Notebook on a minibinder for a YgjP-like metallopeptidase domain protein

The site studied here posed a mixed chemical problem. On the target, YgjP-like metallopeptidase domain-containing protein from Kyrpidia, a helical surface offers greasy side chains (Leu146, Ile149, Ala150, Val151) beside polar or aromatic ones (Tyr142, His143, His147), with the acid Glu154 further along. Next to it lie a loop, Phe159 to Glu161, and a strand carrying Lys162 and Val163. A binder has to cover the greasy part closely while giving the polar and charged groups suitable partners.

Target sequence: MPLIELDGEPLEYTLIYRPNKKRLTLRVGWDGTIRVSAPLGVAIETIEEFLRQKAKWILVKRMEFARLRASVPQKTYSPGDVFHFLGEPYPLQIKETFTGTPGSLRLTEGHFYAEINPSWDAETRRERLSHLFREWYHRAGYHWALHRIAVYGEKLRCFPEKVAIRDQKTRWGSCTSKGAIYLNWRIFMAPPHVVDYVIVHELAHLRHFDHSPRFWELVESALPTYADAKAWLKEYGLTLDL

The binder was a 64-residue minibinder. Its first helix laid Phe3, Phe4 and Leu7 over the greasy helical surface, with Glu5 and Ala8 against Phe159 and Lys12 in a salt bridge with Glu154. Its strands and loops added Phe23, His25, Tyr36, Tyr51, Tyr53 and Phe56, and Tyr21 hydrogen-bonded to His147.

Starting binder sequence: MSFFEVLAKLIKEFEKDGSSYKFYHKPLDDPDGNIYEVVLEHKGKKYRLRYNYDNFRLLSIYEE

The predicted pose of the binder on its target:
């Protein structure tokens, strides 16, 4: 990854050249990663000048995200630890099993129930439970999204060619030019009205690839209260993690 | 007609009178792991839609 110094701080960034890109664009991810998308043939010197012109904005955003991340308690995966699904809190219960199916996780009757191998050390237990929760959110998120996409796809009169739940570092969802919609597994911790907003946002991209007034009119037509969900994500989105 | 188009039309029909319906799905036990089933239950009838996960092609629909 290329390196640049901004106000005395050396920073790595990802540079991606795209054939149909018309302008340089810049994103700062929630983990502090920097991504530049550039038209083909743009010189590295032009990219570096672009980044230096944006240096204050980049550094402020990175500090803001770092502060928000520091305010979120780390999960210890201990009994009673709380995990959210669709805005609701569910405490974790752990069962050690010698003869059953260790390494399983399910949500039933208001609790997450994990079956673990008692021979796992603390680091292995944490890594295995983290993986089980990620897999659980992928599966539960797909199930939930499938229904919501059917509902809102009808309202918007468009349907995706593909739906998958993904681990995305800079966004809650995405839509490709081939009609694939990817949703961040983390959004399924958020309340249903927020999940619906992300889904409608990506479905609207099947009709309007930019964020023009026509795009937002389409979003509003399906979800008139979308501003509440957008504000919720601005304030709480970075708390959606394990 | 694609899986989503059929699914959405059924849901829209069920919602016309304000009545409730149940929606659930699971993968089928197939060799490639890419055939999924959605079941809708509305007013005592079940509608089973089987589809290909990779391309959302509707494979079958059955009413019970």
């Amino acid at each position: 990854m290329p390196l640049i110094e901004l106000d005395g701080e050396p920073l790595e960034y990802t540079l991606i050249y795209r054939p149909n890109k018309k302008r340089l664009t810049l994103r700062v991810g929630w983990d502090g990663t920097i991504r530049v998308s550039a038209p083909l043939g743009v010189a590295i010197e032009t990219i570096e000048e672009f980044l230096r012109q944006k240096a204050k904005w980049i550094l402020v955003k990175r500090m803001e995200f770092a502060r928000l991340r520091a305010s979120v308690p780390q999960k210890t995966y201990s009994p009673g630890d709380v995990f959210h699904f669709l805005g609701e809190p569910y405490p974790l219960q752990i069962k050690e099993t010698f003869t059953g199916t260790p390494g399983s996780l399910r949500l039933t009757e208001g609790h997450f129930y994990a079956e673990i191998n008692p021979s796992w050390d603390a680091e292995t237990r944490r890594e295995r439970l983290s993986h089980l929760f990620r897999e659980w959110y992928h599966r539960a998120g797909y199930h939930w999204a499938l229904h919501r996409i059917a509902v809102y796809g009808e309202k918007l009169r468009c349907f995706p060619e593909k739906v998958a739940i993904r681990d995305q570092k800079t966004r809650w969802g995405s839509c490709t030019s081939k009609g694939a919609i990817y949703l961040n597994w983390r959004i399924f911790m958020a309340p249903p009205h927020v999940v619906d907003y992300v889904i409608v946002h990506e479905l609207a991209h099947l009709r309007h690839f930019d964020h023009s007034p026509r795009f937002w009119e389409l979003v509003e037509s399906a979800l008139p209260t979308y501003a509440d969900a957008k504000a919720w994500l601005k304030e709480y989105g970075l708390t959606l993690d394990l | 007609m694609s899986f989503f188009e059929v699914l959405a039309k059924l849901i829209k029909e069920f919602e016309k009178d304000g009545s409730s319906y149940k929606f659930y799905h699971k993968p089928l036990d197939d060799p490639d792991g890419n055939i999924y089933e959605v079941v809708l239950e509305h007013k005592g009838k079940k509608y089973r839609l089987r589809y290909n996960y990779d391309n959302f092609r509707l494979l079958s629909i059955y009413e019970e």

Every structure and every effect described below was computed by a structure prediction model, from its own scoring of the interface; nothing was measured. Each trial was compared with the parent, meaning the best design up to that point.

Trial 1 put lysine in place of Glu5 and glycine in place of Ala8, both on helix 1. The double variant's engagement with the target was predicted to intensify, and it became the parent. Lys5 still packed against the target's Phe159, though now near Arg157, a like charge. Gly8 only grazed Ala150 and Glu154, where Ala8 had rested on Phe159. Elsewhere Ile11 gained contact with Val151, while Phe4 lost Phe159. These contacts do not clearly explain the gain, and the two replacements cannot be separated.

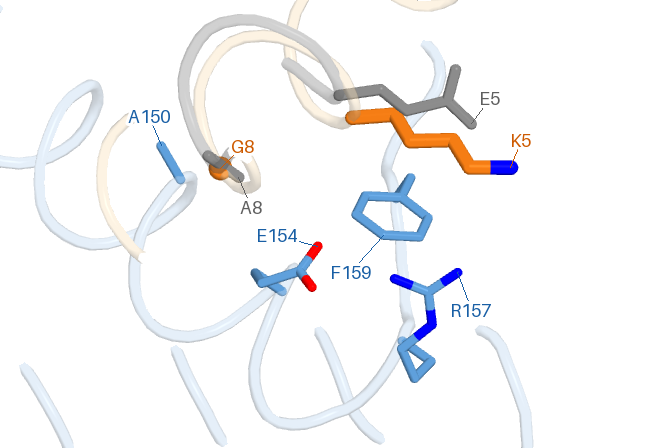
Lysine in place of Glu5 and glycine in place of Ala8, near target residues Ala150, Glu154, Arg157 and Phe159 (old side chains gray, new ones orange, target residues blue). These views use one predicted model apiece and draw its polar contacts as dashes; the text follows the consensus of the predictions, so the two can differ.

Trial 2 combined asparagine in place of Lys5, arginine in place of Gly8 and tyrosine in place of Phe56. Our calculations indicated that the set strongly disfavored complex formation, and the parent stayed. In the parent, Phe56 on strand 4 covered Tyr142, Lys162 and Val163, and Gly8 sat lightly by Ala150 and Glu154. The model gave no reliable arrangement for the variant, so its new contacts cannot be read. A bulky, charged arginine where glycine had been may have contributed, but the trial does not isolate it.

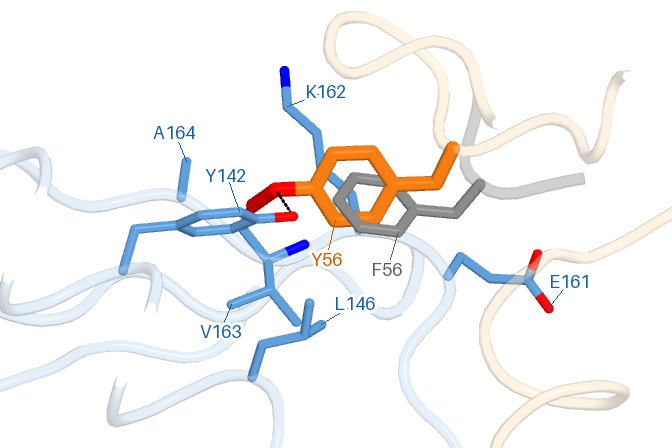
Tyrosine in place of Phe56, with target residues Tyr142, Leu146, Glu161, Lys162, Val163 and Ala164.

Trial 3 placed isoleucine in place of Phe4 and lysine in place of Ile11, both on helix 1. Introducing the pair into the binder greatly decreased its predicted affinity, so the parent was kept. Phe4 had spanned Leu146, Ile149, Ala150, Pro160 and Val163, and Ile11 had met Val151. Again the variant's placement was too uncertain to interpret. One plausible cause is the lysine, whose charge is a poor match for greasy Val151.

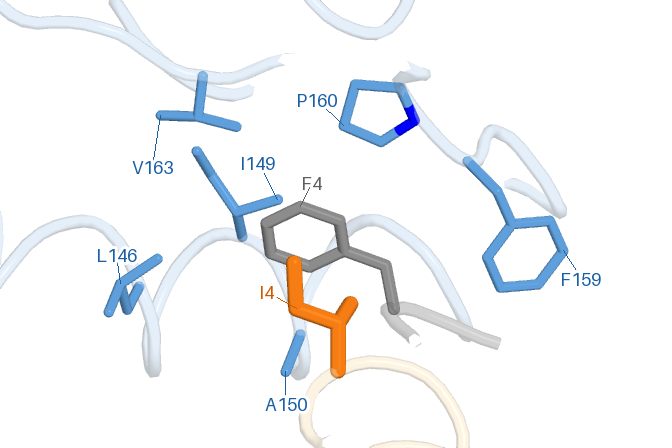
Isoleucine in place of Phe4, with target residues Leu146, Ile149, Ala150, Phe159, Pro160 and Val163.

Trial 4 tested a single replacement, tryptophan in place of Gly8. The outcome for engagement of the target was a large predicted loss, and the parent was unchanged. Trp8 made many contacts of its own: it covered Ile149, Ala150, Phe159 and Pro160, and its side chain hydrogen-bonded to the backbone of Pro160. But the whole binder shifted. Phe4 gave up Leu146, Ile149 and Pro160 and moved toward Glu161 and Lys162, while Lys12 came against Phe159. The likely reason is size: the large ring seems to have displaced neighbors that were already well placed.

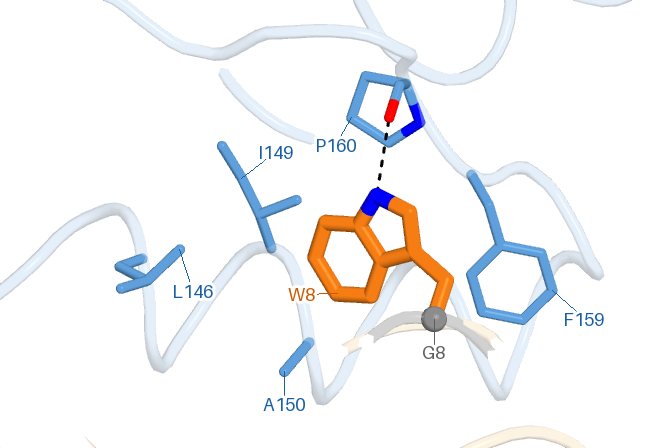
Tryptophan in place of Gly8, with the old binder laid onto the new pose and target residues Leu146, Ile149, Ala150, Phe159 and Pro160.

Trial 5 joined isoleucine in place of Phe23, on strand 1, to leucine in place of Phe56, on strand 4. The variant's engagement with the target was predicted to remain about steady, and the parent was retained. Ile23 only skimmed His143 and Leu146, where Phe23 had packed on Leu146 and His147. Leu56 kept Lys162 and added Pro160 and Glu161, but left Tyr142 and Val163. Leu7 and Val38 both gained Leu146, and Ile11 lost Val151. The new greasy contacts may have offset the lost ones.

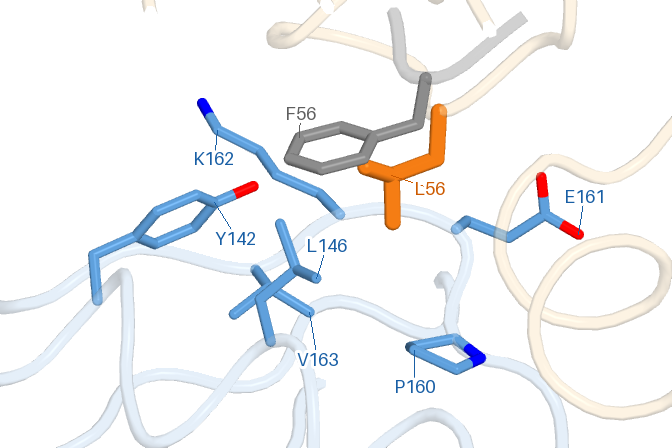
Leucine in place of Phe56, with target residues Tyr142, Leu146, Pro160, Glu161, Lys162 and Val163.

Trial 6 introduced tryptophan in place of Phe4 and arginine in place of Lys5. Our calculations indicated that this pair disfavored complex formation with the target, and the parent remained. Trp4 kept all of Phe4's contacts, added Phe159 and hydrogen-bonded through its side chain to the backbone of Pro160. Arg5 stayed on Phe159, still close to the like charge of Arg157. The cost appeared elsewhere: Lys12 lost its contact and salt bridge with Glu154, and Phe56 exchanged Tyr142 for Glu161. Losing that pairing of opposite charges probably outweighed what the larger ring gained.

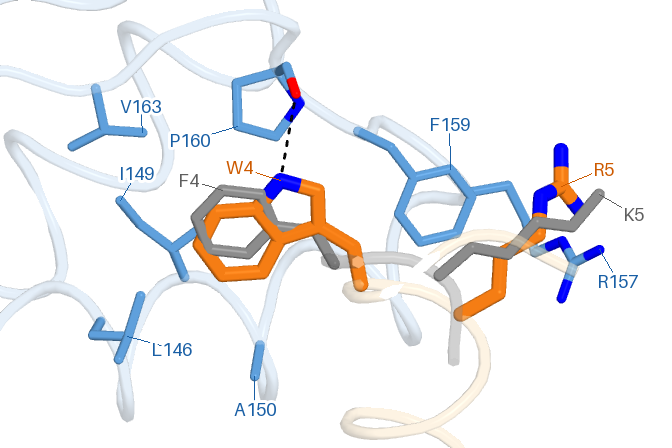
Tryptophan in place of Phe4 and arginine in place of Lys5, with target residues Leu146, Ile149, Ala150, Arg157, Phe159, Pro160 and Val163.

Trial 7 brought together arginine in place of Lys5, glutamine in place of Lys12 and valine in place of Tyr21. Introducing the three into the binder decreased its predicted affinity for the target, and they were not carried forward. Arg5 still packed on Phe159. Gln12 still touched Glu154 but, being neutral, could not form the salt bridge. Val21 merely brushed His147, where Tyr21 had packed and hydrogen-bonded. The loss of these two polar links is a reasonable explanation, though their shares are unknown.

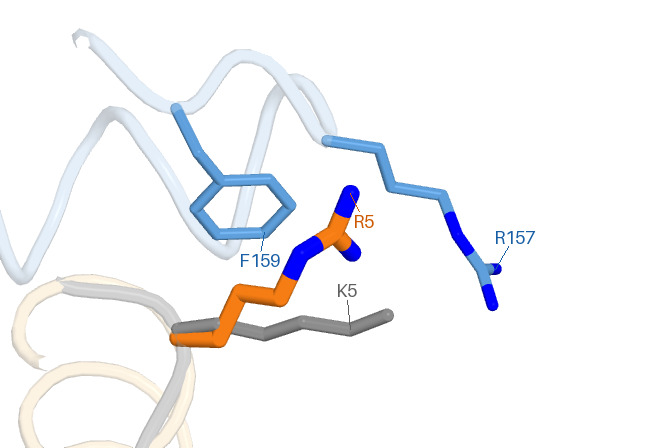
Arginine in place of Lys5, with target residues Arg157 and Phe159.

Trial 8 set glutamate in place of Gly8, arginine in place of Asn55 and glutamate in place of Phe56. The outcome for engagement of the target was a large predicted loss, leaving the parent as it was. Phe56 had packed on Tyr142, Lys162 and Val163, while Asn55, in the neighboring loop, had only a marginal contact with Glu161. No dependable pose emerged for the variant. Glutamate at 56 could in principle attract Lys162, but it gives up the greasy ring that covered Val163, which may have mattered more.

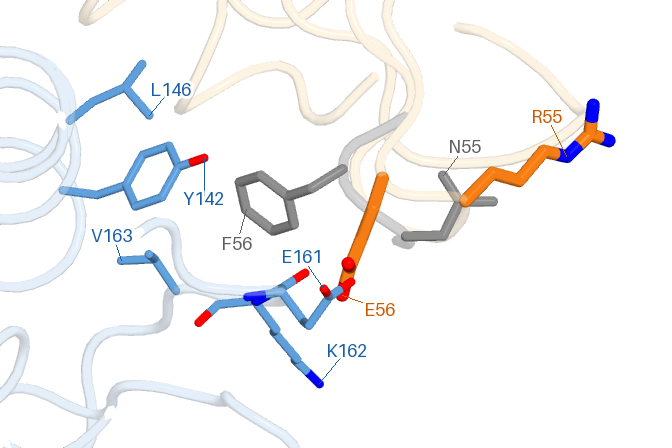
Glutamate in place of Phe56 and arginine in place of Asn55, with the variant laid onto the earlier design's pose and target residues Tyr142, Leu146, Glu161, Lys162 and Val163.

Trial 9 made one replacement, valine in place of His25 on strand 1. The variant's engagement with the target was predicted to intensify, and it became the new parent. His25 had packed on Tyr142, His143 and Leu146; Val25 held the last two and released Tyr142, while Phe56 gained Leu146. Since nothing else was changed, the gain belongs to this replacement. Greasy valine probably suits Leu146 better than the more polar histidine.

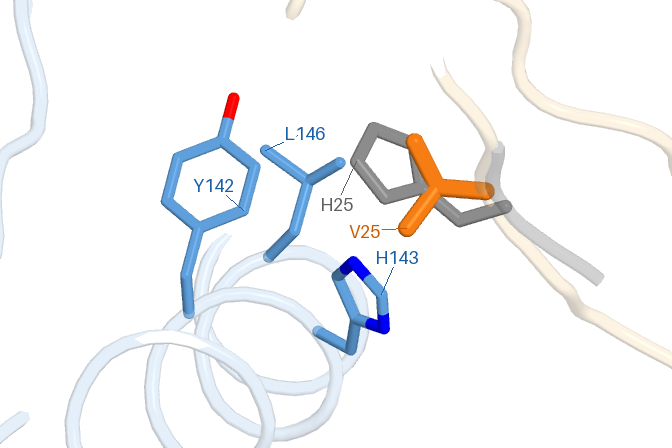
Valine in place of His25, with target residues Tyr142, His143 and Leu146.

Trial 10 tried methionine in place of Phe23, alone. Our calculations indicated that it was about neutral toward complex formation, so the parent stood. Met23 kept Phe23's contacts with Leu146 and His147, and its backbone hydrogen-bonded to His143. Both side chains are large and greasy, which fits the small effect.

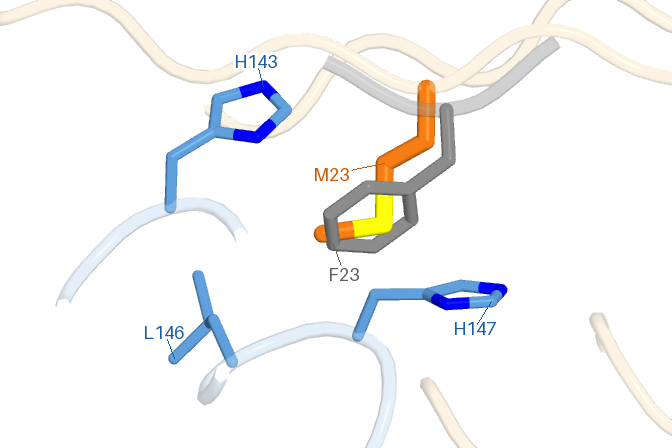
Methionine in place of Phe23, with target residues His143, Leu146 and His147.

Trial 11 paired leucine in place of Phe4 with phenylalanine in place of Tyr51, on strand 3. Introducing both into the binder greatly decreased its predicted affinity, and the parent was kept. Leu4 held Ile149, Ala150, Phe159 and Pro160 but lost Leu146 and Val163. Phe51 packed on Leu146 but, without a hydroxyl, lost Tyr51's hydrogen bond to Tyr142. Tyr36 and Phe56 also came away from Tyr142. The missing hydroxyl is a plausible cause, though this trial alone cannot separate it from the change at position 4.

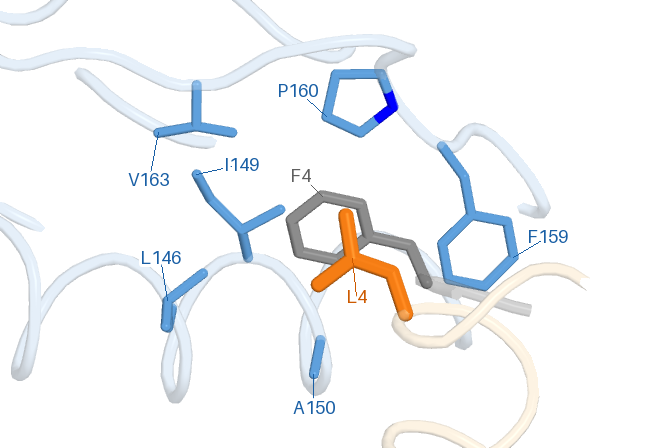
Leucine in place of Phe4, with target residues Leu146, Ile149, Ala150, Phe159, Pro160 and Val163.

Trial 12 combined methionine in place of Ser2, lysine in place of Gly8 and isoleucine in place of Phe56. The outcome for engagement of the target was again a large predicted loss, and none of the three was adopted. Ser2 had made only slight contact with Phe159, whereas Phe56 had packed on Tyr142, Leu146, Lys162 and Val163. The variant's pose could not be trusted. Isoleucine has no aromatic ring to spread over that group, which may be part of the reason.

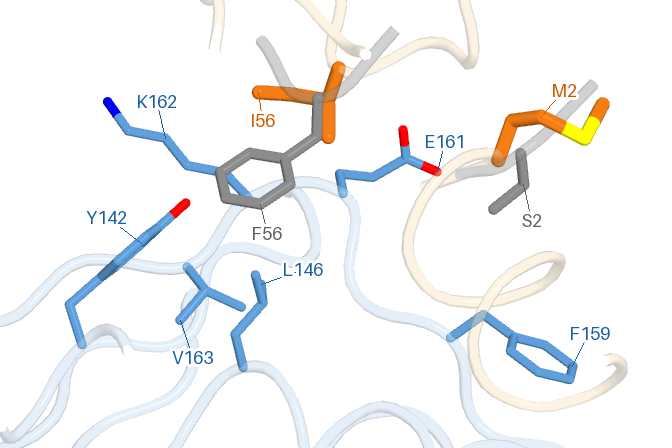
Isoleucine in place of Phe56 and methionine in place of Ser2, with the variant laid onto the earlier design's pose and target residues Tyr142, Leu146, Phe159, Glu161, Lys162 and Val163.

Trial 13 placed proline in place of Phe3 and valine in place of Ile11, both on helix 1. The variant's engagement with the target was predicted to fade, and the parent was unchanged. Pro3 had no lasting contact, where Phe3 had packed on Leu146, and the shorter Val11 just reached Val151. Leu7 also lost Ala150, and Phe56 lost Tyr142 and Leu146. Less greasy contact along the helix probably explains the result, with the shares of the two replacements unresolved.

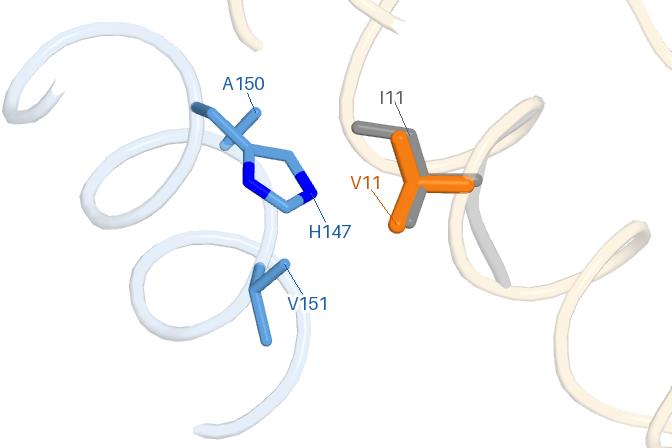
Valine in place of Ile11, with target residues His147, Ala150 and Val151.

Trial 14 put leucine in place of Lys5 and valine in place of Phe23. Our calculations indicated that the pair strongly disfavored complex formation, and the parent remained. Lys5 had packed on Phe159, and Phe23 on Leu146 and His147. With no trustworthy pose, the contacts offer no explanation. Valine is much smaller than phenylalanine and may have covered too little, but the change at position 5 could equally be responsible.

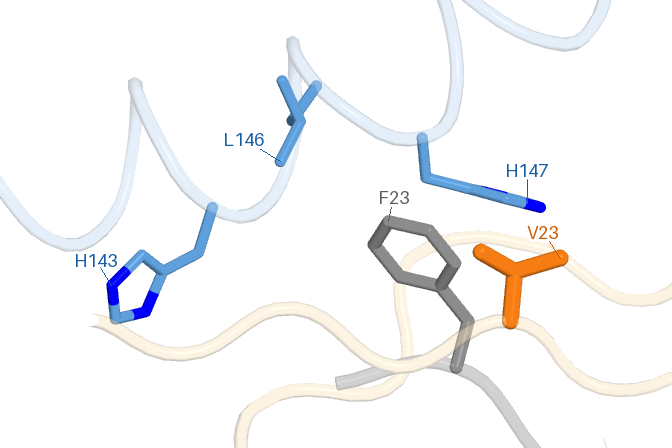
Valine in place of Phe23, with the variant laid onto the earlier design's pose and target residues His143, Leu146 and His147.

Trial 15 joined tryptophan in place of Lys5 to threonine in place of Val38, on strand 2. Introducing them into the binder greatly decreased its predicted affinity, and the parent was retained. Lys5 had packed on Phe159, and Val38 had made only a faint contact with Leu146. The predicted placement was unreliable, so the cause stays open, including which replacement did the harm.

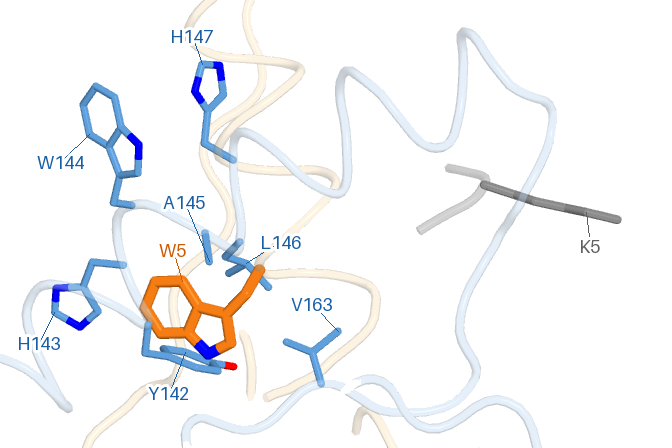
Tryptophan in place of Lys5, with the variant laid onto the earlier design's pose and target residues Tyr142, His143, Trp144, Ala145, Leu146, His147 and Val163.

Trial 16 introduced threonine in place of Phe23 and methionine in place of Phe56. The outcome for engagement of the target was a predicted loss, and the parent was kept. Thr23 hardly reached His143 and lost Leu146 and His147. Met56 kept Lys162 and met Glu161, but gave up Tyr142, Leu146 and Val163. The small, polar threonine probably covered the greasy surface poorly, though the change at 56 also cost contacts.

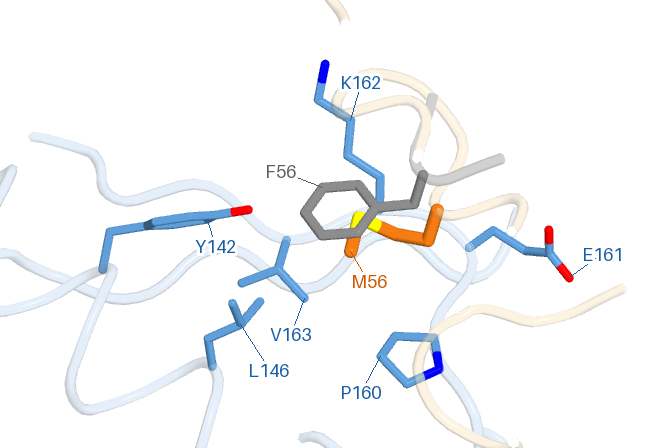
Methionine in place of Phe56, with target residues Tyr142, Leu146, Pro160, Glu161, Lys162 and Val163.

Trial 17 combined leucine in place of Phe4, lysine in place of Arg50 and lysine in place of Tyr53. The variant's engagement with the target was predicted to intensify, and it became the parent. Leu4 kept Ile149, Ala150 and Pro160 but lost Leu146, Phe159 and Val163. Position 50 had no steady contact before or after. Lys53 touched Tyr142 and Lys162 only lightly, where Tyr53 had packed on Tyr142. In return, Phe23 gained His143, Val25 gained Tyr142, and Phe56 gained Glu161 while losing Tyr142. The contacts do not fully account for the gain, and no single replacement can claim it.

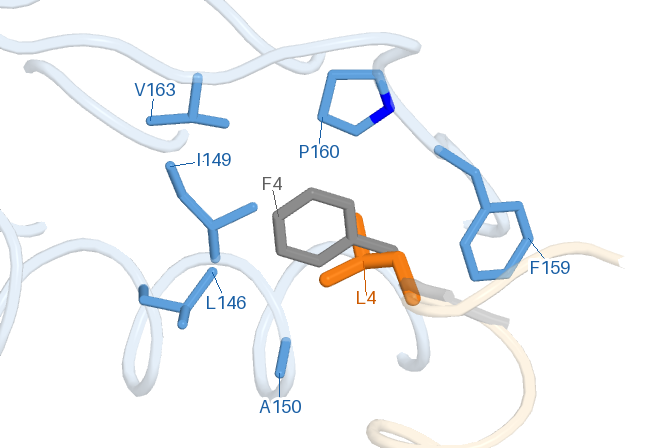
Leucine in place of Phe4, with target residues Leu146, Ile149, Ala150, Phe159, Pro160 and Val163.

The variant from trial 17 was the best design overall, predicted to engage the target far better than the starting binder. It carried leucine at 4, lysine at 5, glycine at 8, valine at 25, and lysine at 50 and 53.

Final binder sequence: MSFLKVLGKLIKEFEKDGSSYKFYVKPLDDPDGNIYEVVLEHKGKKYRLKYNKDNFRLLSIYEE

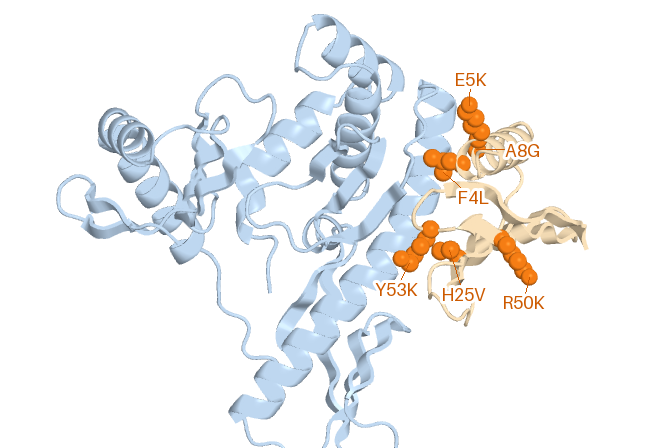
The whole final complex, with the target pale blue, the binder pale orange, and the side chains that differ from the start shown as orange spheres.

Taken together, the predictions favor a binder that covers Leu146 and its surroundings with greasy side chains and meets the polar groups at a few fixed points. Valine at 25 is the best supported choice, having been tested alone. Position 23 wants a large greasy side chain: methionine alone matched phenylalanine, while valine and threonine appeared only in losing combinations. Phenylalanine at 56 covers Leu146, Lys162 and Val163. Leucine there was tolerated alongside a second change, but tyrosine, glutamate, isoleucine and methionine all came in losing sets.

On helix 1, position 4 needs a greasy side chain over Ile149, Ala150 and Pro160. Leucine served in the final design but also appeared in a losing pair, so its value seems to depend on its partners. Phe3 and Ile11 are best left greasy, facing Leu146 and Val151. Position 8 should stay small: tryptophan failed there alone, and arginine, glutamate and lysine only ever appeared in losing sets. Lysine at 5 is the cautious choice, since no later replacement there came with a gain.

The polar points look worth keeping, though each was disturbed only alongside other changes: Lys12 for its salt bridge with Glu154, Tyr21 for its hydrogen bond to His147, and Tyr51 for its hydrogen bond to Tyr142. What the predictions most advise against is bulk at position 8, charge in place of the greasy residues at 11 and 56, and any new contact bought by shifting a binder that already fits.